Fitting a nanobody to ferredoxin

A proline sits in a helical stretch near the C-terminal end of this ferredoxin, offering a rigid, nonpolar ring beside a loop of histidines and aspartates. The binder facing it is a nanobody of 124 residues. Every structure and binding effect described here is predicted by computation, not measured.

Target sequence: MTYVIAQPCVDVKDKACVDECPVDCIYEGPRDLYINPDECVDCGACEPVCPVEAIFYEDDLPEDWAWYKDAAVDFFNQVGNAGGAQAHGPYDHDHPQVAALPPQGQ

Starting nanobody: QVQLVESGGGLVQAGGSLRLSCAASGFTSSIDSMAWFRRAPGKEREFVAAILIKGGLLFYTDSVKGRFTISRDHAKNTVSLQMNSLRPEDTAVYYCAAIIYLRYSGPTGIDVYWGQGTRVTVSA

The predicted pose of the binder on its target:
């Protein structure tokens, strides 16, 4: 089980959640942030600090945003588990489904 | 002028196969990834598969894993989608997309280019 970052984070990337993650499993792409489900320990510390309420426990993820869990799994299956987001630094790509979203700003 | 042209759509019986192709032309920036999306009647466009050009990473939506294969022919500047074990629920217009990150063009910069689509119909 894991927490998932969904659509409100896209093109926002506030990153308050990054500072709260005790296992440093929240990684950055150009448009979005990604929680690595293999590294997440289900502590929930990231969820309440997100100012745009983008973070959900897997079972609470709205149906329209359920694909964000699959996108995170798929992302880290392709790039592997780095074992720490701060040491790794940002990725130079997003999951293609995120990358293809219209601009999410207002 | 930038152009994406899809081909290979058609009518096929369930269990059959089709191969879609997408030819990219007119791009002056390097394409970062190419993807297939589909739109079934009465539904929103949904992600199917993608390939990141630089690293060759492959992405698939769960419902097509093991049945669809995305590949790239660098010599012809095309991407293909091999669709096997087709089901009636795969019936849709399939769209090719090219994704380009505009790393120096101001705020979050991304361009997504879409083809006009190719129709796939899978009969029971």
């Amino acid at each position: 089980m894991t927490y998932v970052i969904a659509q409100p984070c896209v093109d926002v990337k506030d990153k308050a959640c990054v500072d709260e993650c005790p296992v440093d499993c929240i990684y950055e792409g150009p448009r979005d942030l990604y929680i690595n489900p293999d590294e997440c320990v289900d502590c929930g510390a990231c969820e309440p600090v997100c100012p745009v309420e983008a973070i959900f426990y897997e079972d609470d993820l709205p149906e329209d945003w359920a694909w964000y869990k699959d996108a995170a799994v798929d992302f880290f299956n392709q790039v592997g588990n780095a074992g720490g987001a701060q040491a790794h630094g940002p990725y130079d790509h997003d999951h293609p489904q995120v990358a293809a979203l219209p601009p999410q700003g207002q | 002028q930038v152009q994406l042209v899809e081909s290979g759509g058609g009518l096929v019986q369930a269990g059959g196969s089709l191969r879609l192709s997408c030819a990219a032309s007119g791009f002056t920036s390097s394409i970062d990834s190419m993807a297939w999306f589909r739109r079934a009647p009465g539904k929103e466009r949904e992600f199917v598969a993608a390939i990141l050009i630089k690293g060759g990473l492959l992405f698939y939506t769960d419902s097509v894993k093991g049945r669809f294969t995305i590949s790239r022919d660098h010599a012809k500047n095309t991407v293909s989608l091999q669709m096997n074990s087709l089901r009636p629920e795969d019936t849709a217009v399939y769209y090719c997309a090219a994704i380009i990150y505009l790393r120096y063009s101001g705020p979050t910069g991304i361009d997504v280019y879409w083809g006009q689509g190719t129709r796939v119909t899978v009969s029971a």

Numbering runs sequentially along each chain and follows no antibody scheme. At the start, the binder's F47, A50 and F59 surround that proline, P96. Its CDR3 loop reaches the target's P30, R31, H93, D94, A99 and A100.

The first trial makes two replacements in CDR2, A to L at position 50 and F to L at position 59. Both old residues rest on the target's P96, and F59 also meets its D74, Q78 and H95. Versus the starting design, the variant is predicted to bind far worse. No reliable pose emerges, so its contacts are unknown. Crowding at position 50 or loss of the ring at position 59 could be responsible.

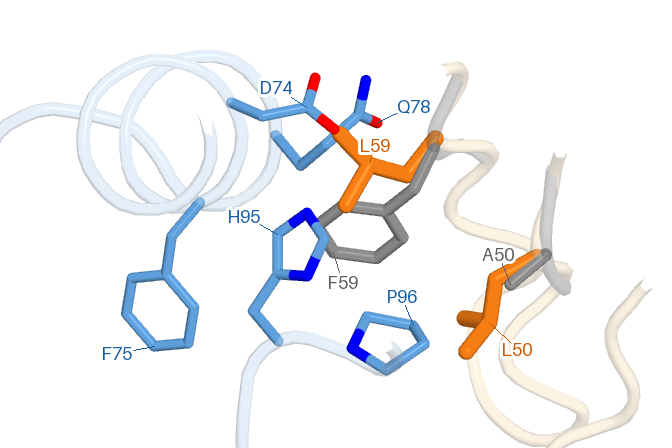
A to L at position 50 and F to L at position 59, laid onto the earlier pose, with old side chains gray, new ones orange and target residues D74, Q78, H95 and P96 blue. Throughout, dashed lines are the polar contacts of just the one model drawn; the text goes by what most predictions agree on, which may be fewer bonds.

The second trial changes Y to I at position 101 in CDR3. The tyrosine lies against the target's P30 and H93 and hydrogen-bonds to the backbone of its D94. The expectation is that this replacement weakens binding. The variant cannot be placed with confidence, but isoleucine lacks both the ring and the hydroxyl that those contacts probably need.

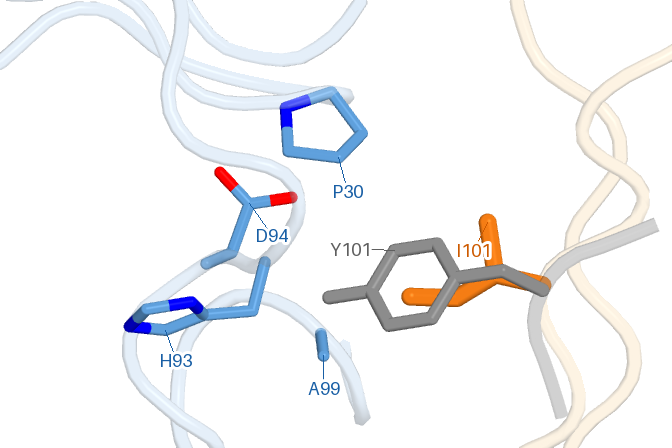
Y to I at position 101, with target residues P30, H93 and D94.

The third trial combines L to P at position 52 with L to F at position 58. In CDR2, L52 touches the target's H93, and L58 makes a backbone hydrogen bond to the target's Q78. Following these replacements, the modelled complex is less stable. Its geometry is uncertain. Proline may distort the loop, though its effect cannot be separated from that of phenylalanine.

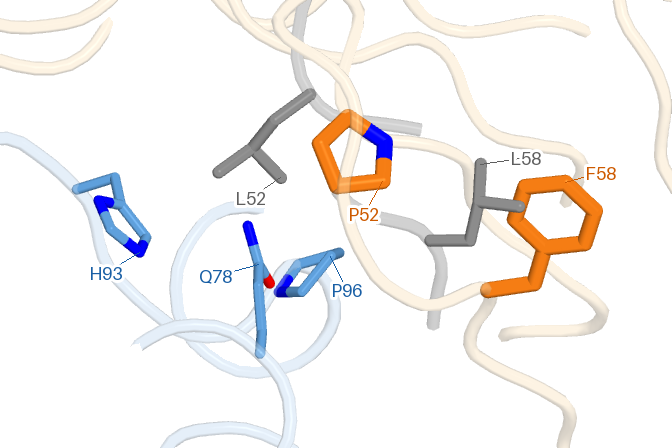
L to P at position 52 and L to F at position 58, with target residues Q78, H93 and P96.

The fourth trial changes F to W at position 59, where the ring sits among the target's D74, Q78, H95 and P96. What this replacement does, by prediction, is reduce binding. There is no dependable pose to inspect, but the larger indole may not fit a space that accommodates phenylalanine. The starting nanobody remains the best design so far.

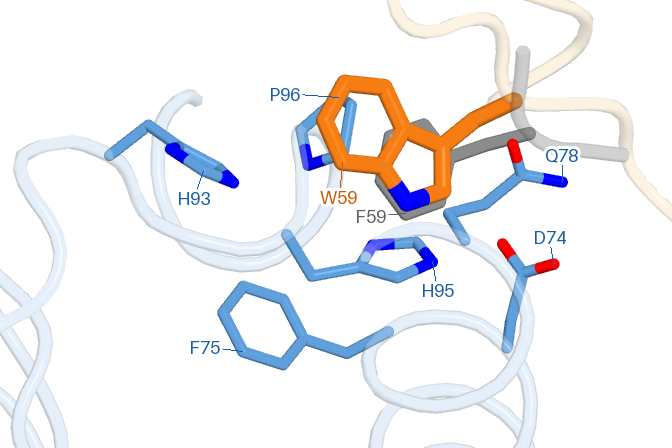
F to W at position 59, with target residues D74, F75, Q78, H95 and P96.

The fifth trial changes S to I at position 33 in CDR1, where serine has no consistent contact with the target. Predicted binding after the replacement is far stronger. I33 rests on the target's P96, and CDR3 gains contacts too: Y101 with the target's R31, T108 with its P30 and I110 with its P103. A larger nonpolar side chain probably covers more of the proline and helps CDR3 settle. I33 is carried forward.

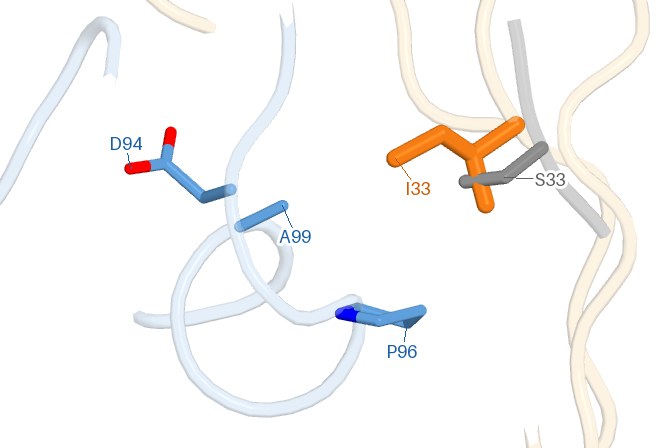
S to I at position 33, with target residues D94, P96 and A99.

The sixth trial changes L to I at position 52, which leans on the target's H93. The computed verdict is better binding, and I52 is kept. Isoleucine touches the same histidine, so the contacts alone do not explain the gain. Branching closer to the backbone may give a snugger fit.

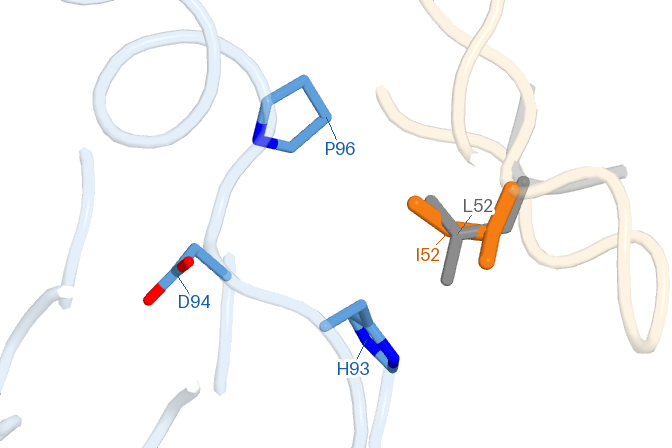
L to I at position 52, with target residues H93, D94 and P96.

The seventh trial pairs I to A at position 33 with I to L at position 52. These isoleucines touch the target's P96 and H93, respectively. Versus the best design so far, the pair is predicted to bind far worse. L52 still meets the histidine, but A33 loses the proline. The binder's K54 and K65 lose salt bridges to the target's D92 and D74, and its D62 approaches the target's like-charged D70. Alanine seems too short, although undoing the gain at position 52 presumably contributes.

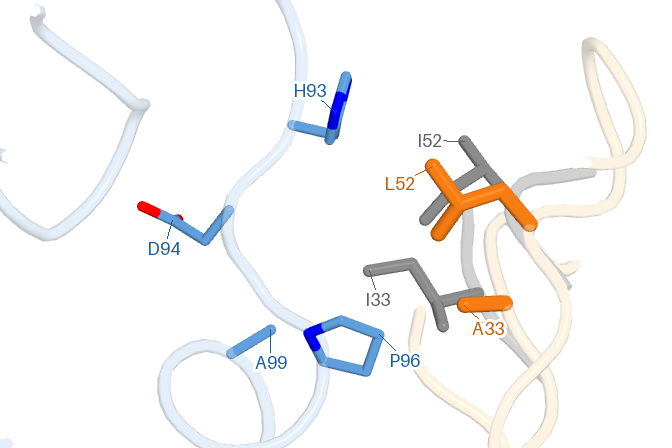
I to A at position 33 and I to L at position 52, with target residues H93 and P96.

The eighth trial changes Y to S at position 101. The tyrosine now lies against the target's P30, R31 and H93 and hydrogen-bonds to its D94 at both backbone and side chain. The replacement is expected to weaken binding greatly. Serine makes no lasting contact, and the binder's T108 leaves the target's P30. A hydroxyl apparently achieves little without the ring that positions it, and Y101 stays.

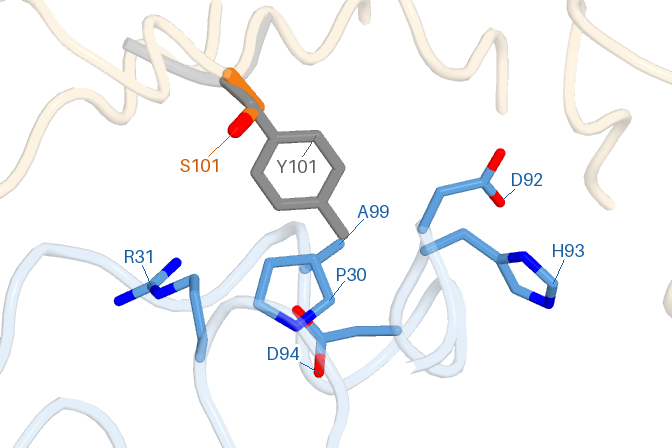
Y to S at position 101, with target residues P30, R31, H93 and D94.

The ninth trial changes R to Y at position 103 and T to V at position 108, both in CDR3. The arginine hydrogen-bonds to the target's backbone at D92, and the threonine touches its P30. Following the replacements, the modelled complex is about equally stable. Y103 only grazes the target's P30 and D92, while V108, similar in shape to threonine, keeps the proline contact. The arginine's bond appears dispensable, unless the two effects cancel. Neither replacement is kept.

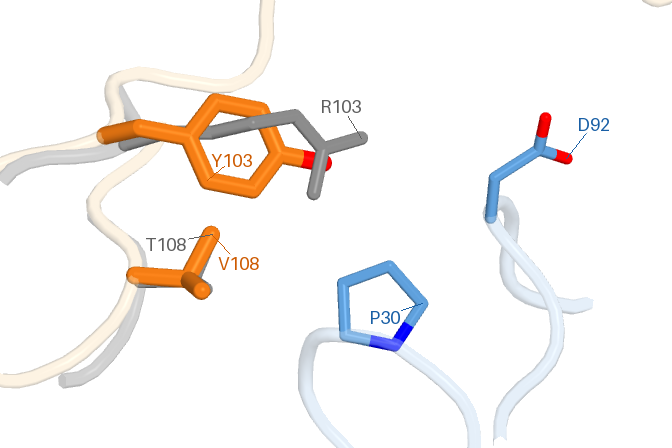
R to Y at position 103 and T to V at position 108, with target residues P30 and D92.

The tenth trial changes V to W at position 112, a CDR3 residue resting on the target's A100. Its predicted effect is to reduce binding. Tryptophan lies against the target's P102 and P103 instead. It is probably too bulky for the place beside the alanine, and its new contacts do not seem to compensate. V112 stays.

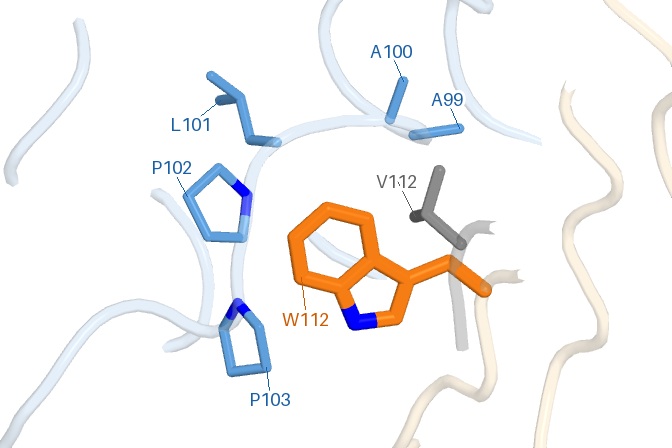
V to W at position 112, with target residues A100, P102 and P103.

The eleventh trial combines G to D at position 106 with I to V at position 110, both in CDR3. The glycine has no regular partner, while the isoleucine touches the target's R31 and P103. Computed binding after these replacements is stronger. V110 keeps both contacts, and D106 just brushes the target's K13. Attraction between opposite charges or an easier fit for valine could explain the gain, but neither is isolated. Both replacements are carried forward.

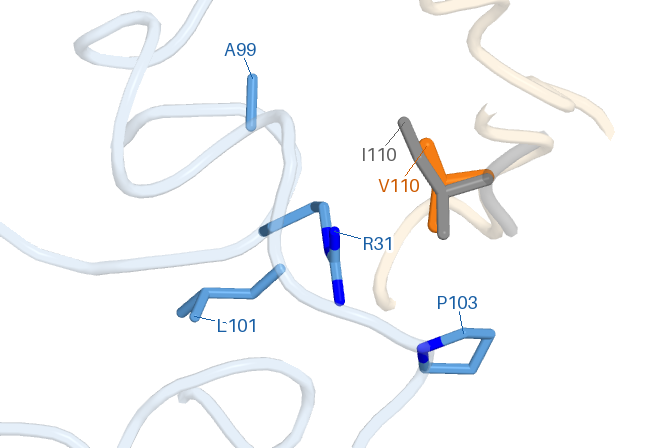
I to V at position 110, with target residues R31, L101 and P103.

The twelfth trial changes L to N at position 57, where CDR2 skims the target's Q78, V79 and H93. The predicted verdict is no real difference. N57 hydrogen-bonds to the backbone of the target's Q78, and the binder's L58 gains a backbone hydrogen bond to that same residue. Such bonds may merely substitute for bonds to water. L57 is retained.

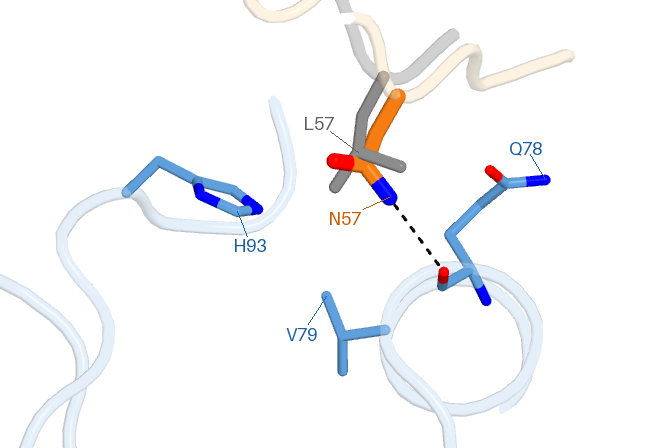
L to N at position 57, with target residues Q78, V79 and H93.

The thirteenth trial changes I to V at position 99 and P to W at position 107, both in CDR3. The isoleucine covers the target's A99 and A100, and the proline touches its D11. Versus the best design so far, the variant is predicted to bind about equally well. Valine still reaches both alanines, while tryptophan finds no stable partner, suggesting that the aspartate contact matters little. Neither replacement is adopted.

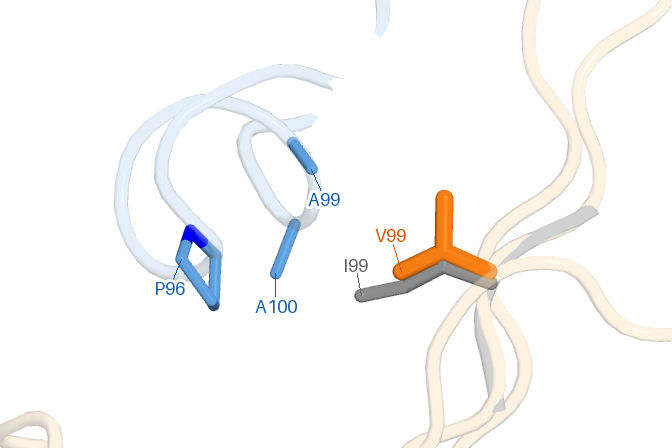
I to V at position 99, with target residues P96, A99 and A100.

The fourteenth trial pairs Y to R at position 101 with D to I at position 106. The tyrosine engages the target's P30, R31, H93 and D94, and the aspartate lightly touches its K13. The expectation is that the pair weakens binding severely. R101 keeps the target's P30 and bonds to its backbone at D92, but loses the tyrosine's other partners. I106 makes no consistent contact, and the binder's R103 and P107 lose theirs. Flexible arginine is probably a poor substitute for the ring, though the lost negative charge may also matter. Both replacements are dropped.

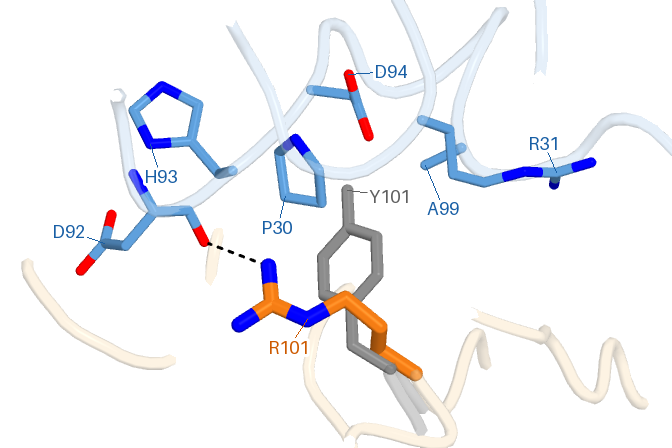
Y to R at position 101, with target residues P30, R31, D92, H93 and D94.

The fifteenth trial changes I to F at position 99 and V to F at position 112. Both old residues touch the target's A100, and the isoleucine also touches its A99. Following the replacements, the complex is predicted to be less stable. The rings keep those partners, but the binder's I33 loses the target's P96, and its V110 loses the target's P103. Added bulk may prop the surfaces apart, and neither ring is kept.

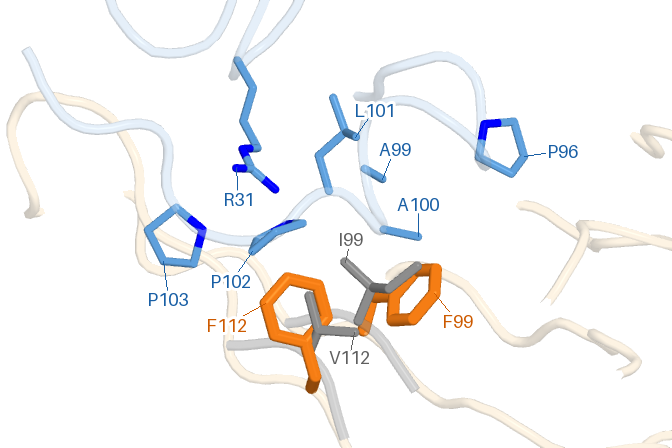
I to F at position 99 and V to F at position 112, with target residues P96, A99, A100 and P103.

The sixteenth trial changes I to S at position 33 and V to I at position 110. The isoleucine sits on the target's P96, and the valine meets its R31 and P103. What the pair does, in the model, is reduce binding sharply. S33 loses its contact, and I110 keeps only the arginine. The binder's F47 also leaves the target's P96, while its Y101 and R103 lose the target's R31 and D92, respectively. As with alanine at position 33, the binder's D62 nears the target's D70. This suggests that a small residue there lets the nanobody shift, though the replacement at position 110 may share the cost. The variant is set aside.

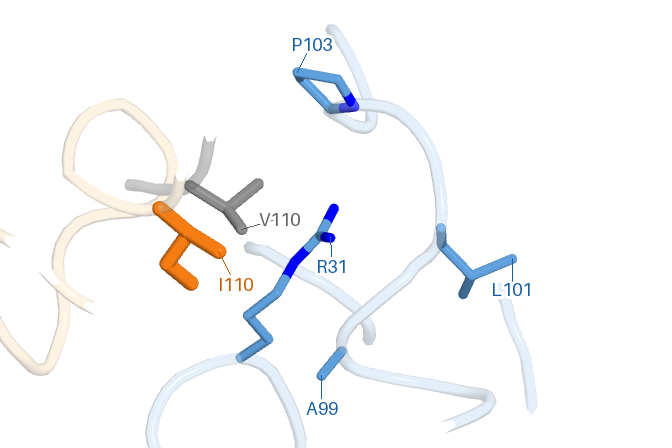
V to I at position 110, with target residues R31, L101 and P103.

The seventeenth trial changes P to H at position 107 and T to V at position 108. The proline touches the target's D11, while the threonine rests on its P30 and shares a backbone-to-backbone hydrogen bond with it. Predicted binding after these replacements is about the same. H107 has no steady partner, and V108 keeps the packing without the hydrogen bond. This part of CDR3 again appears tolerant, and neither replacement is kept.

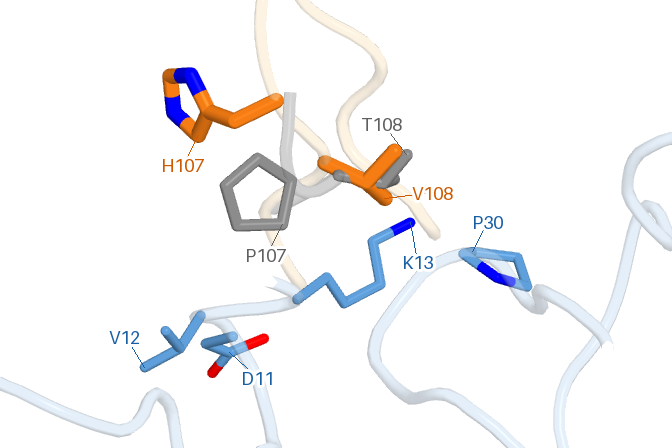
P to H at position 107 and T to V at position 108, with target residues D11, K13 and P30.

The best design overall comes from the eleventh trial. It carries S to I at position 33, L to I at position 52, G to D at position 106 and I to V at position 110. It is predicted to bind far better than the starting nanobody, with a confidently modelled interface.

Final sequence: QVQLVESGGGLVQAGGSLRLSCAASGFTSSIDIMAWFRRAPGKEREFVAAIIIKGGLLFYTDSVKGRFTISRDHAKNTVSLQMNSLRPEDTAVYYCAAIIYLRYSDPTGVDVYWGQGTRVTVSA

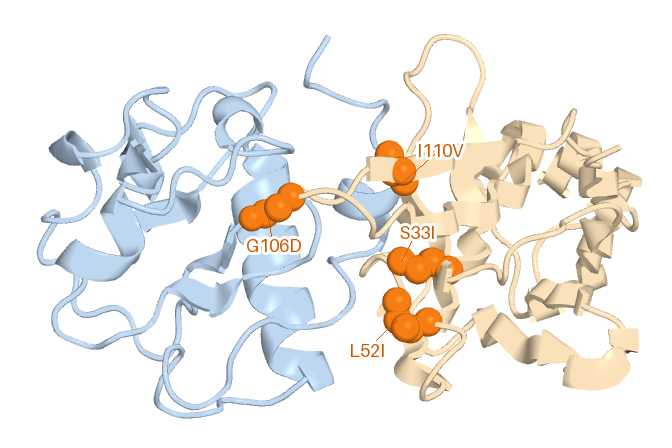
The whole final complex, with the target pale blue, the binder pale orange and the side chains that differ from the start as orange spheres.

The predictions favor a binder that encloses the target's P96 in closely fitted nonpolar side chains. Isoleucine at binder position 33 gives the clearest gain, joining F47, A50 and F59 around that ring. Isoleucine is preferred to leucine at position 52, against the target's H93. At position 101, tyrosine is favored, probably because it combines aromatic packing with hydrogen bonds to the target's D94.

Compact aliphatic residues at binder positions 99, 110 and 112 suit the target's A99, A100, R31 and P103, with valine at 110 and aspartate at 106 supported as a pair. Positions 57, 103, 107 and 108 tolerate the replacements tried without a predicted gain. The predictions argue against small residues at position 33, giving up the tyrosine at 101 or the phenylalanine at 59, and forcing large aromatic rings against the target's paired alanines.